The target is a DUF192 domain-containing protein from an unclassified Mycoplasma.

Target sequence: MYLIYKNNKLKIYEYKTFFKKLFGLMNKKNISYGIRINNCNSIHTFFMKENIDICITDKTNNIIYLKENLSKNKVILPIKKGKYVYEFPINTISKYNLKLNDKIKVTE

Starting nanobody, numbered sequentially along the chain: QVQLQESGGGLVMTGGSLRLSCAVSGRTSSVKAMAWFRQAPGKEREFVSGMLVIDGFTYSADSVKDRFTISRDKTKNTVYLQMNSLKPEDTAVYYCAAVARSPDGSPMREELYDYWGQGTQVTVSS

The predicted pose of the binder on its target:
């Protein structure tokens, strides 16, 4: 799965279960890819090594929550209608022009 | 629309234990996180221990993490703070707090919390 904007693309890996979701990007450094956590509408950053960008979408990939440069020791509490949590390297939201109420442009 | 009522405070000797209770009522299904804060005389209110409702993840201030344990009884809508090995510096008014409206923030800071109890006094004597 790839996030696409103009001549840019970012590899996204899918995570299916909540327990595997807890350690998405939070235990990793120098990440050049994103992850999507399915069936998820909240996260915390207590184990985080580097700041990240967060995008939460509904079931049809409409963007309902965005947070740039999220630091450690934070929470995003369950977002109503949230279905997919995307964890990205910092500056992905700006580089890929992600906006609230837009559909996130991902391809297989 | 969430009400919180603390109980279990009192006078206890150094090295002793207390368990504080926080009864949660009202729109209890809207509560997303719970925490305990405390305020000693002449000091700012500080974070003690907290819990995320969705998965039961707990987090505590470094000063208490080996001695205090937050827990929850879902059937009674009650949150507990088990305080062991109490010290005179633990003397404070202890407040229960809840998040129901805020979408995100710093769970160790009081600004995240929408609802507060009235507080219960804990006094640790020598």
């Amino acid at each position: 799965m790839y996030l696409i904007y103009k001549n840019n693309k970012l590899k996204i890996y899918e995570y299916k279960t909540f327990f595997k979701k807890l350690f998405g990007l939070m235990n990793k450094k120098n990440i050049s890819y994103g992850i999507r956590i399915n069936n998820c509408n909240s996260i915390h950053t207590f184990f985080m090594k580097e700041n990240i960008d967060i995008c939460i979408t509904d079931k049809t990939n409409n963007i309902i929550y965005l947070k740039e440069n999220l630091s450690k020791n934070k929470v995003i509490l369950p977002i109503k209608k949230g279905k997919y949590v995307y964890e990205f390297p910092i500056n992905t939201i700006s580089k890929y022009n992600l906006k609230l109420n837009d559909k996130i442009k991902v391809t297989e | 629309q969430v009400q919180l009522q603390e109980s279990g405070g009192g006078l206890v000797m150094t090295g002793g234990s207390l368990r504080l209770s926080c009864a949660v009522s009202g729109r209890t299904s809207s509560v997303k996180a719970m925490a305990w804060f405390r305020q000693a005389p002449g000091k700012e209110r500080e974070f003690v221990s907290g819990m995320l409702v969705i998965d039961g993840f707990t987090y505590s201030a470094d000063s208490v993490k080996d001695r205090f344990t937050i827990s929850r009884d879902k059937t009674k809508n009650t949150v507990y703070l088990q305080m062991n090995s109490l010290k005179p510096e633990d003397t404070a008014v202890y407040y229960c707090a809840a998040v129901a409206r805020s979408p995100d923030g710093s769970p160790m800071r009081e600004e995240l919390y929408d609802y507060w109890g009235q507080g219960t006094q804990v006094t640790v004597s020598s």

All structures and binding changes here are a computational model's predictions, not observations.

The first design, D104->M, is predicted to be harmful. The nanobody's D104, in CDR3, forms a salt bridge with target K67, hydrogen-bonds to Y65 and rests against I76. Methionine cannot replace those polar bonds, which may be why the model finds no convincing way to dock this variant.

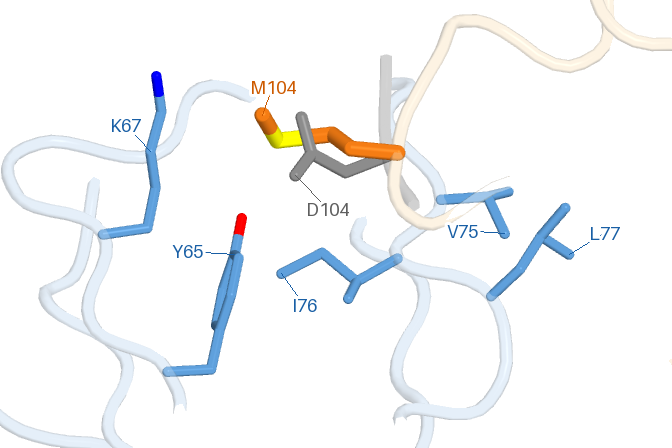
D104->M near target Y65, K67 and I76, with the old side chain in gray, the new one in orange and target residues in blue. Dashes in these pictures mark polar contacts in a single prediction; the text counts only contacts that most of the models share.

S106->N is expected to reduce affinity. This CDR3 serine lies against target K74, and with asparagine the nanobody's placement becomes uncertain. The larger side chain may fit poorly there.

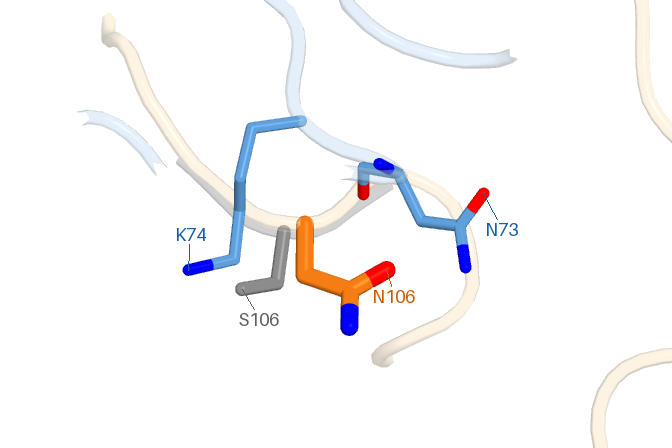
S106->N beside target N73 and K74.

With K32->I, in CDR1, the nanobody is less likely to bind, by the model. The lysine leans on target L77, which looks like a natural partner for isoleucine, but no reliable complex emerges to show what goes wrong.

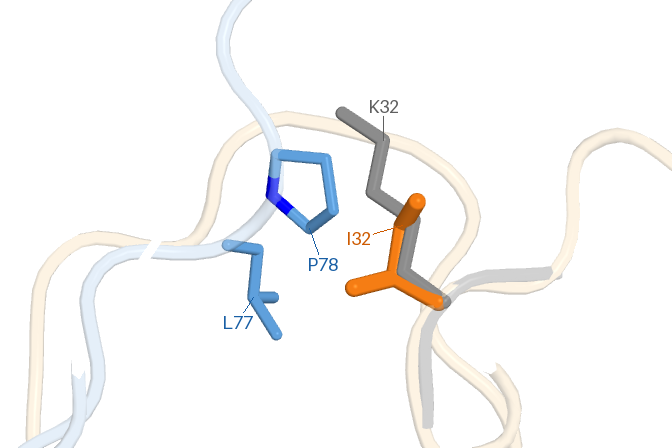
K32->I laid onto the earlier design's pose, near target L77 and P78.

L52->F + P103->G + D104->F is predicted to be very helpful, and this design becomes the current lead. In CDR2, F52 keeps leucine's contacts with target H44 and V75 and also reaches F46. G103 preserves proline's backbone hydrogen bond to target L77. F104 gives up aspartate's polar bonds and settles against target L70, K67 and K74, where the lysines' long carbon stems can suit an aromatic ring.

Elsewhere, the nanobody's M108 meets target F46, S102 bonds to the backbone of P78, and K32 shifts from L77 to P78, which I54 leaves. Broader hydrophobic contact plausibly helps, though no single swap can take the credit.

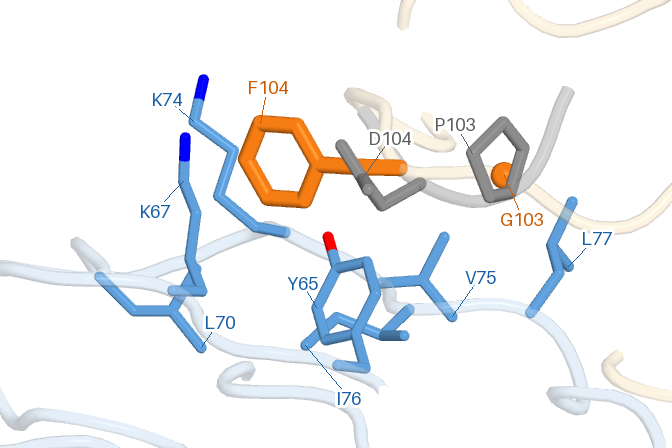
D104->F and P103->G among target K67, L70, K74 and L77.

Y59->M, in CDR2, is expected to reduce affinity relative to the new lead. Methionine still touches target F46, but the hydrogen bond that the lead makes from S106 to target K74 disappears. A flat ring may brace this area better than a flexible chain.

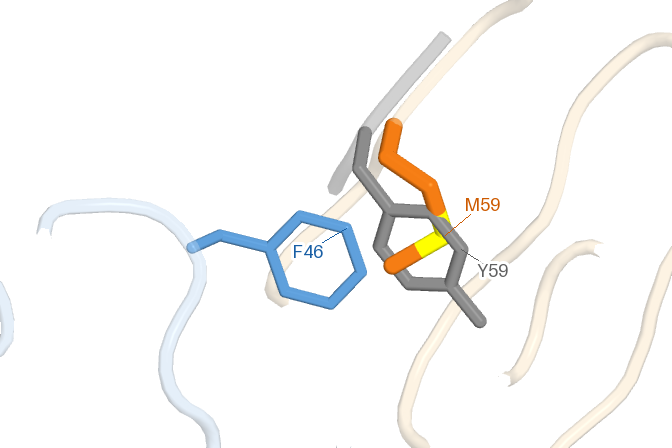
Y59->M beside target F46.

The model rates F52->Y + V99->L + G103->A as far less likely to bind. In the lead, F52 sits against target H44, F46 and V75, while V99 and G103 meet L77. Every swap adds bulk, so crowding is possible, but without a trustworthy docked structure the cause stays open.

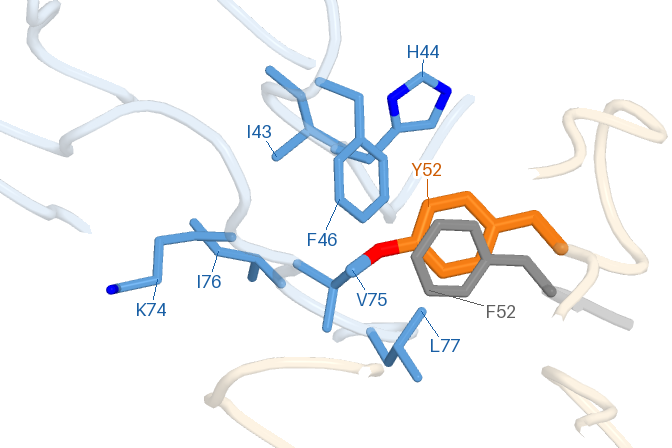
F52->Y near target H44, F46 and V75.

R101->Y is predicted to be very harmful. This CDR3 arginine only grazes target L77, yet tyrosine leaves the model unsure where the nanobody sits. So faint a contact does not explain so large an effect.

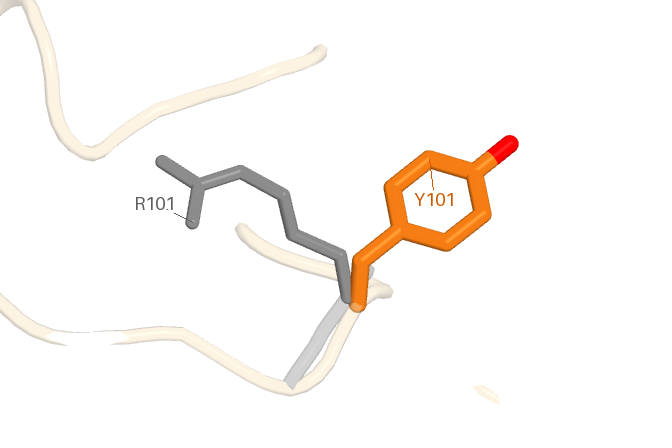
R101->Y, with no target residue close enough to be drawn.

K32->N is expected to enhance affinity and joins the current lead. Asparagine touches target P78 just as lysine did, so the contacts do not account for the gain. A shorter, uncharged polar group may be more comfortable facing this lysine-rich target.

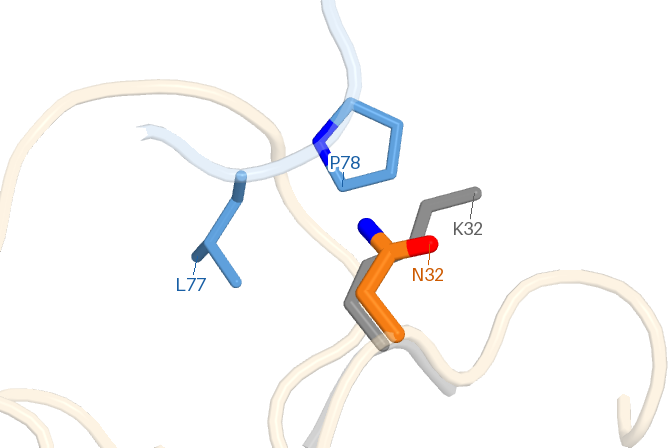
K32->N beside target L77 and P78.

Y59->P makes binding less likely, by the model. Proline stays in contact with target F46, and the nanobody's D55 gains a hydrogen bond to H44. As with methionine, however, S106 loses its bond to target K74.

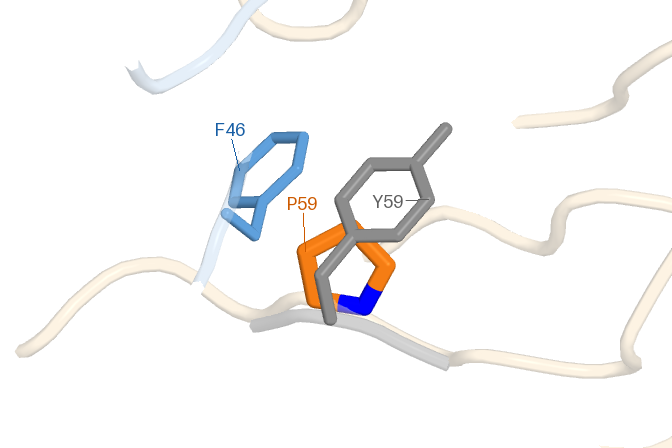
Y59->P next to target F46.

Y59->D, at the same position, is expected to reduce affinity sharply. Aspartate hardly reaches target F46, and the nanobody's M108 loses that ring too. The D55 bond again appears and the S106 bond again goes. Methionine and proline at least offer F46 a nonpolar surface, which may explain why a short, charged group fares so poorly.

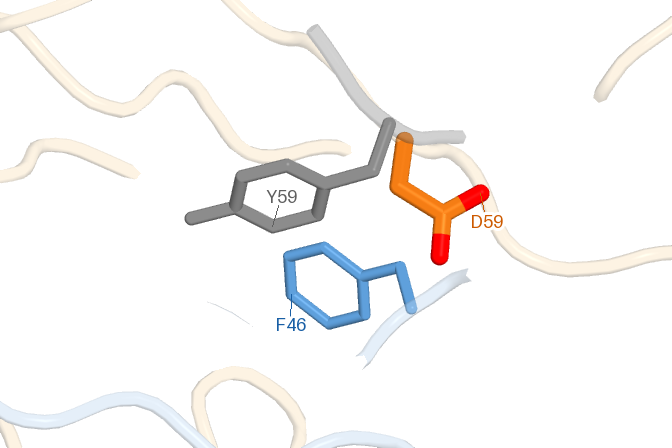
Y59->D facing target F46.

D55->W, in CDR2, is predicted to be harmful. Aspartate only brushes target F18 and H44, whereas tryptophan spreads across S42, I43, H44 and V75. The added contact brings no benefit, perhaps because the ring is awkward to accommodate or because the negative charge was useful.

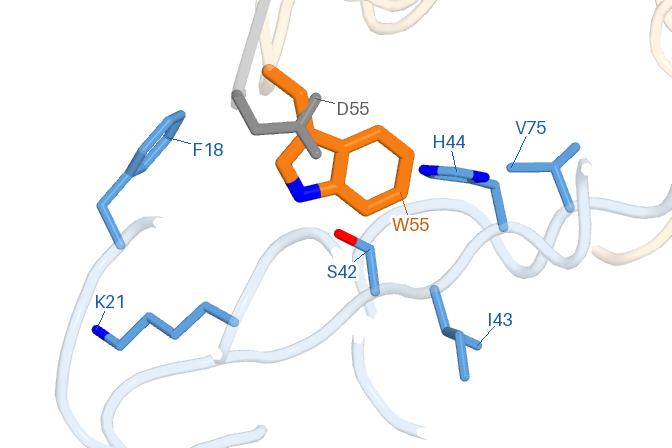
D55->W near target F18, S42, I43, H44 and V75.

Predicted affinity drops steeply with P107->L. This CDR3 proline nestles among target F46, K74 and V75. Leucine retains only V75, and the nanobody's F52 also parts from F46. Proline's compact, rigid ring probably both fills the site and shapes the loop.

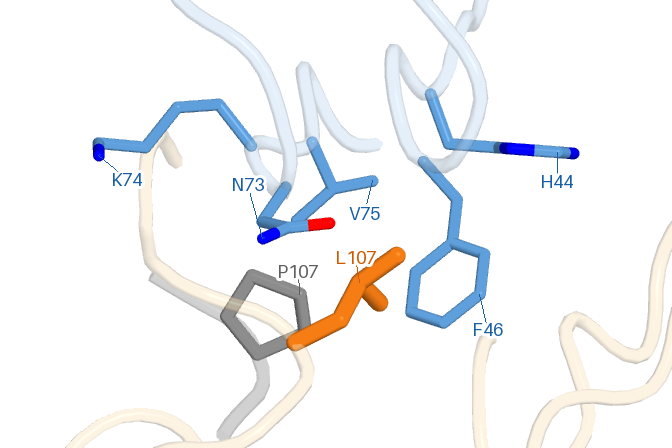
P107->L among target F46, K74 and V75.

L112->M, later in CDR3, is predicted to be helpful and is carried into the current lead. Leucine skims target V75 and L77, while methionine makes firm contact with V75. The nanobody's R101 now rests on target L77, and F104 gains contact with I76 and a backbone hydrogen bond to Y65. The slender, flexible side chain may let the whole loop sit more snugly.

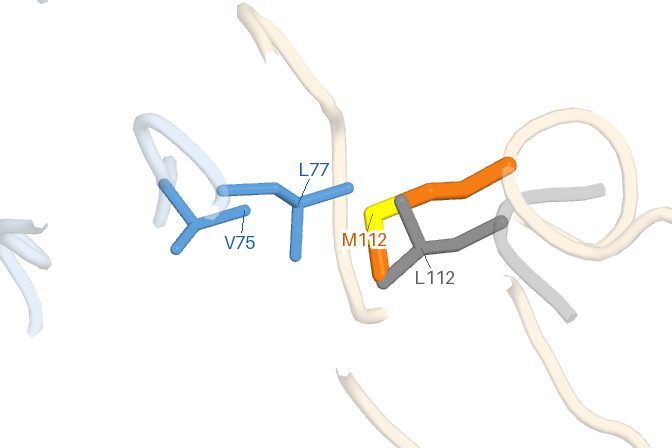
L112->M near target V75 and L77.

I54->A + G103->S + M112->F is far less likely to bind, by the model. Position 54, in CDR2, remains marginal, S103 keeps the backbone bond to target L77, and F112 touches both V75 and L77. The nanobody's N32 also reaches L77, and S102 bonds to the backbone of P78. But R101 loses target L77 and F104 loses its bond to Y65, suggesting that added bulk unsettles CDR3.

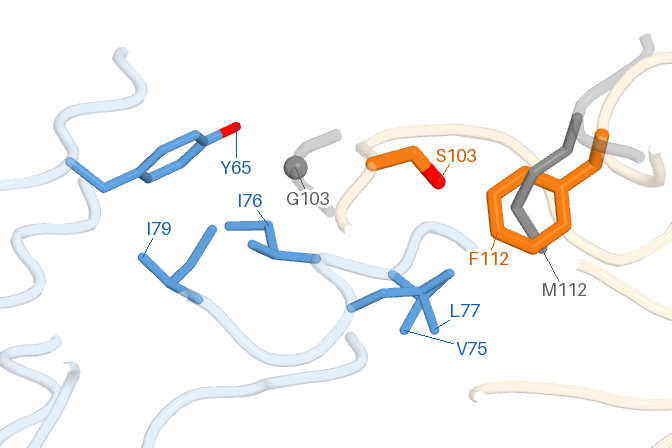
G103->S and M112->F near target Y65, V75 and L77.

On its own, I54->A is predicted to be harmless, and the lead stays as it is. Isoleucine is only loosely associated with target N41 and P78, and alanine has no steady partner. This points to the CDR3 swaps as the likely source of the previous design's loss.

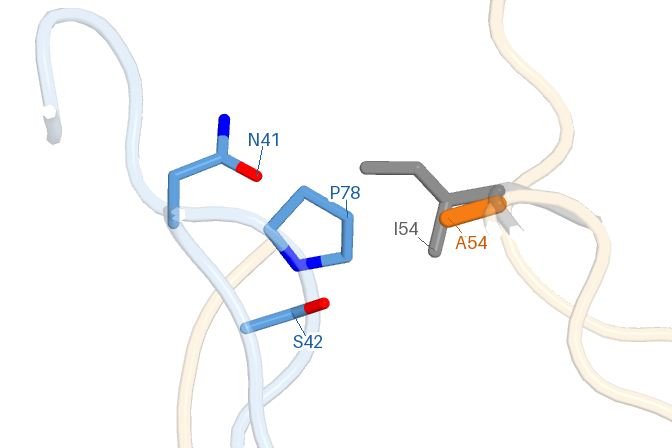
I54->A near target N41, S42 and P78.

N32->H is expected to leave affinity about the same, so asparagine stays. Histidine keeps target P78 and adds L77 to no clear advantage. Both residues are polar and largely uncharged, which may matter more here than reach.

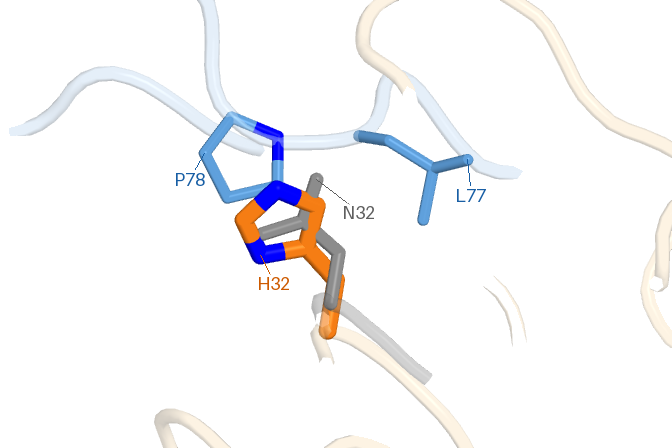
N32->H beside target L77 and P78.

F52->V + I54->L + R101->D is predicted to be very harmful. Valine can only graze target H44, F46 and V75, where phenylalanine sat firmly, and D101 has just fleeting contact with L77 and P78. L54 finds target F18, S42 and I43, but the nanobody loses its F104 bond to Y65, its S106 bond to K74 and its M108 contact with F46. New contacts at the rim apparently cannot offset a loosened center, though the swaps' effects cannot be separated.

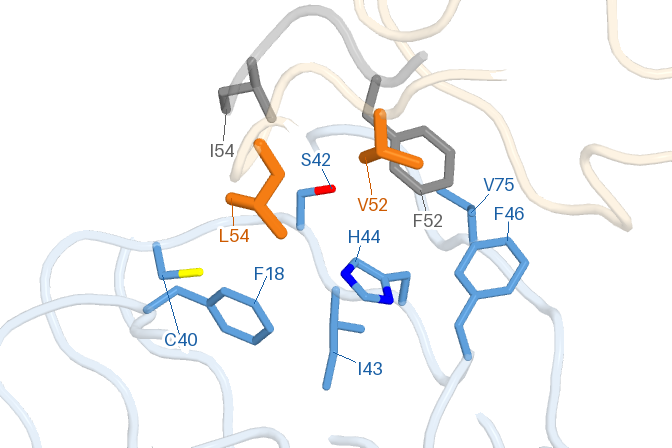
I54->L and F52->V near target F18, S42, I43, H44, F46 and V75.

F57->T + Y59->H + P107->G is expected to reduce affinity greatly. In CDR2, F57 covers target H44, F46 and F47, while threonine adds a hydrogen bond to H44 but gives up F46. H59 still touches that ring. G107 trades proline's contacts with target F46, K74 and V75 for a backbone bond to N73.

The nanobody's F52 also slides from target F46 toward S42 and I43, and although S102 bonds to the backbone of P78, F104 loses Y65 and I76. Together, the swaps seem to strip away hydrophobic contact that the new hydrogen bonds cannot replace.

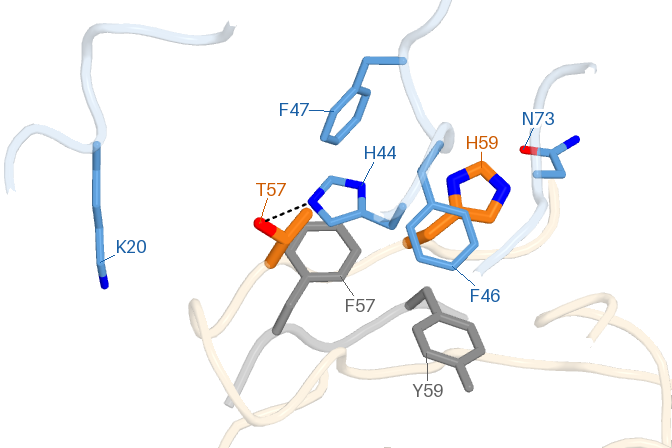
F57->T and Y59->H near target H44, F46 and F47.

The best design overall carries K32->N + L52->F + P103->G + D104->F + L112->M. By the model, it is far more likely to bind than the starting nanobody, and its interface is predicted with confidence.

Final sequence: QVQLQESGGGLVMTGGSLRLSCAVSGRTSSVNAMAWFRQAPGKEREFVSGMFVIDGFTYSADSVKDRFTISRDKTKNTVYLQMNSLKPEDTAVYYCAAVARSGFGSPMREEMYDYWGQGTQVTVSS

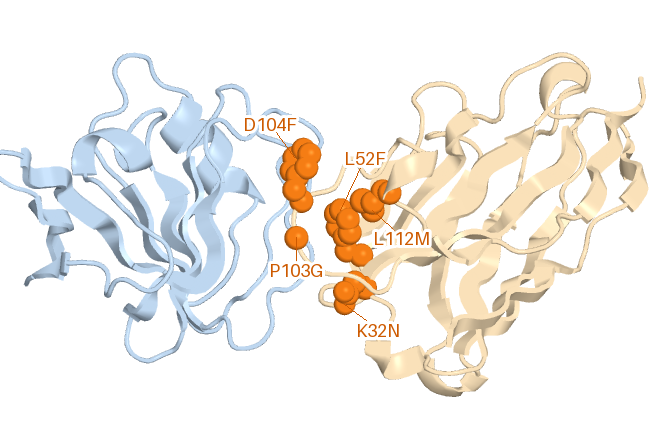
The final complex, with the target in pale blue, the nanobody in pale orange and side chains that differ from the start as orange spheres.

Against this target, the predictions favor a hydrophobic cluster around its H44, F46, F47 and V75. The nanobody supplies this with aromatic rings at 52, 57 and 59, proline at 107 and methionines at 108 and 112. Y59 and P107 have the most direct support, since every single swap at either position lowers predicted affinity.

The predictions also favor a CDR3 that lies closely along target K74 to I79. Glycines at 103 and 105 make backbone hydrogen bonds to target L77 and V75, a small serine at 106 bonds to K74, and V99 and R101 rest on L77. Phenylalanine suits position 104 in the final combination, amid target K67, L70, K74 and I76. At the edge, position 32 does well with asparagine or histidine, and 54 tolerates alanine.

The changes to avoid, by the model, are a short charged group facing target F46, a thinning of the rings around it, extra bulk at nanobody positions 55, 106 or 107, and tyrosine at 101. Added contacts at the rim are not expected to pay when the central ones loosen.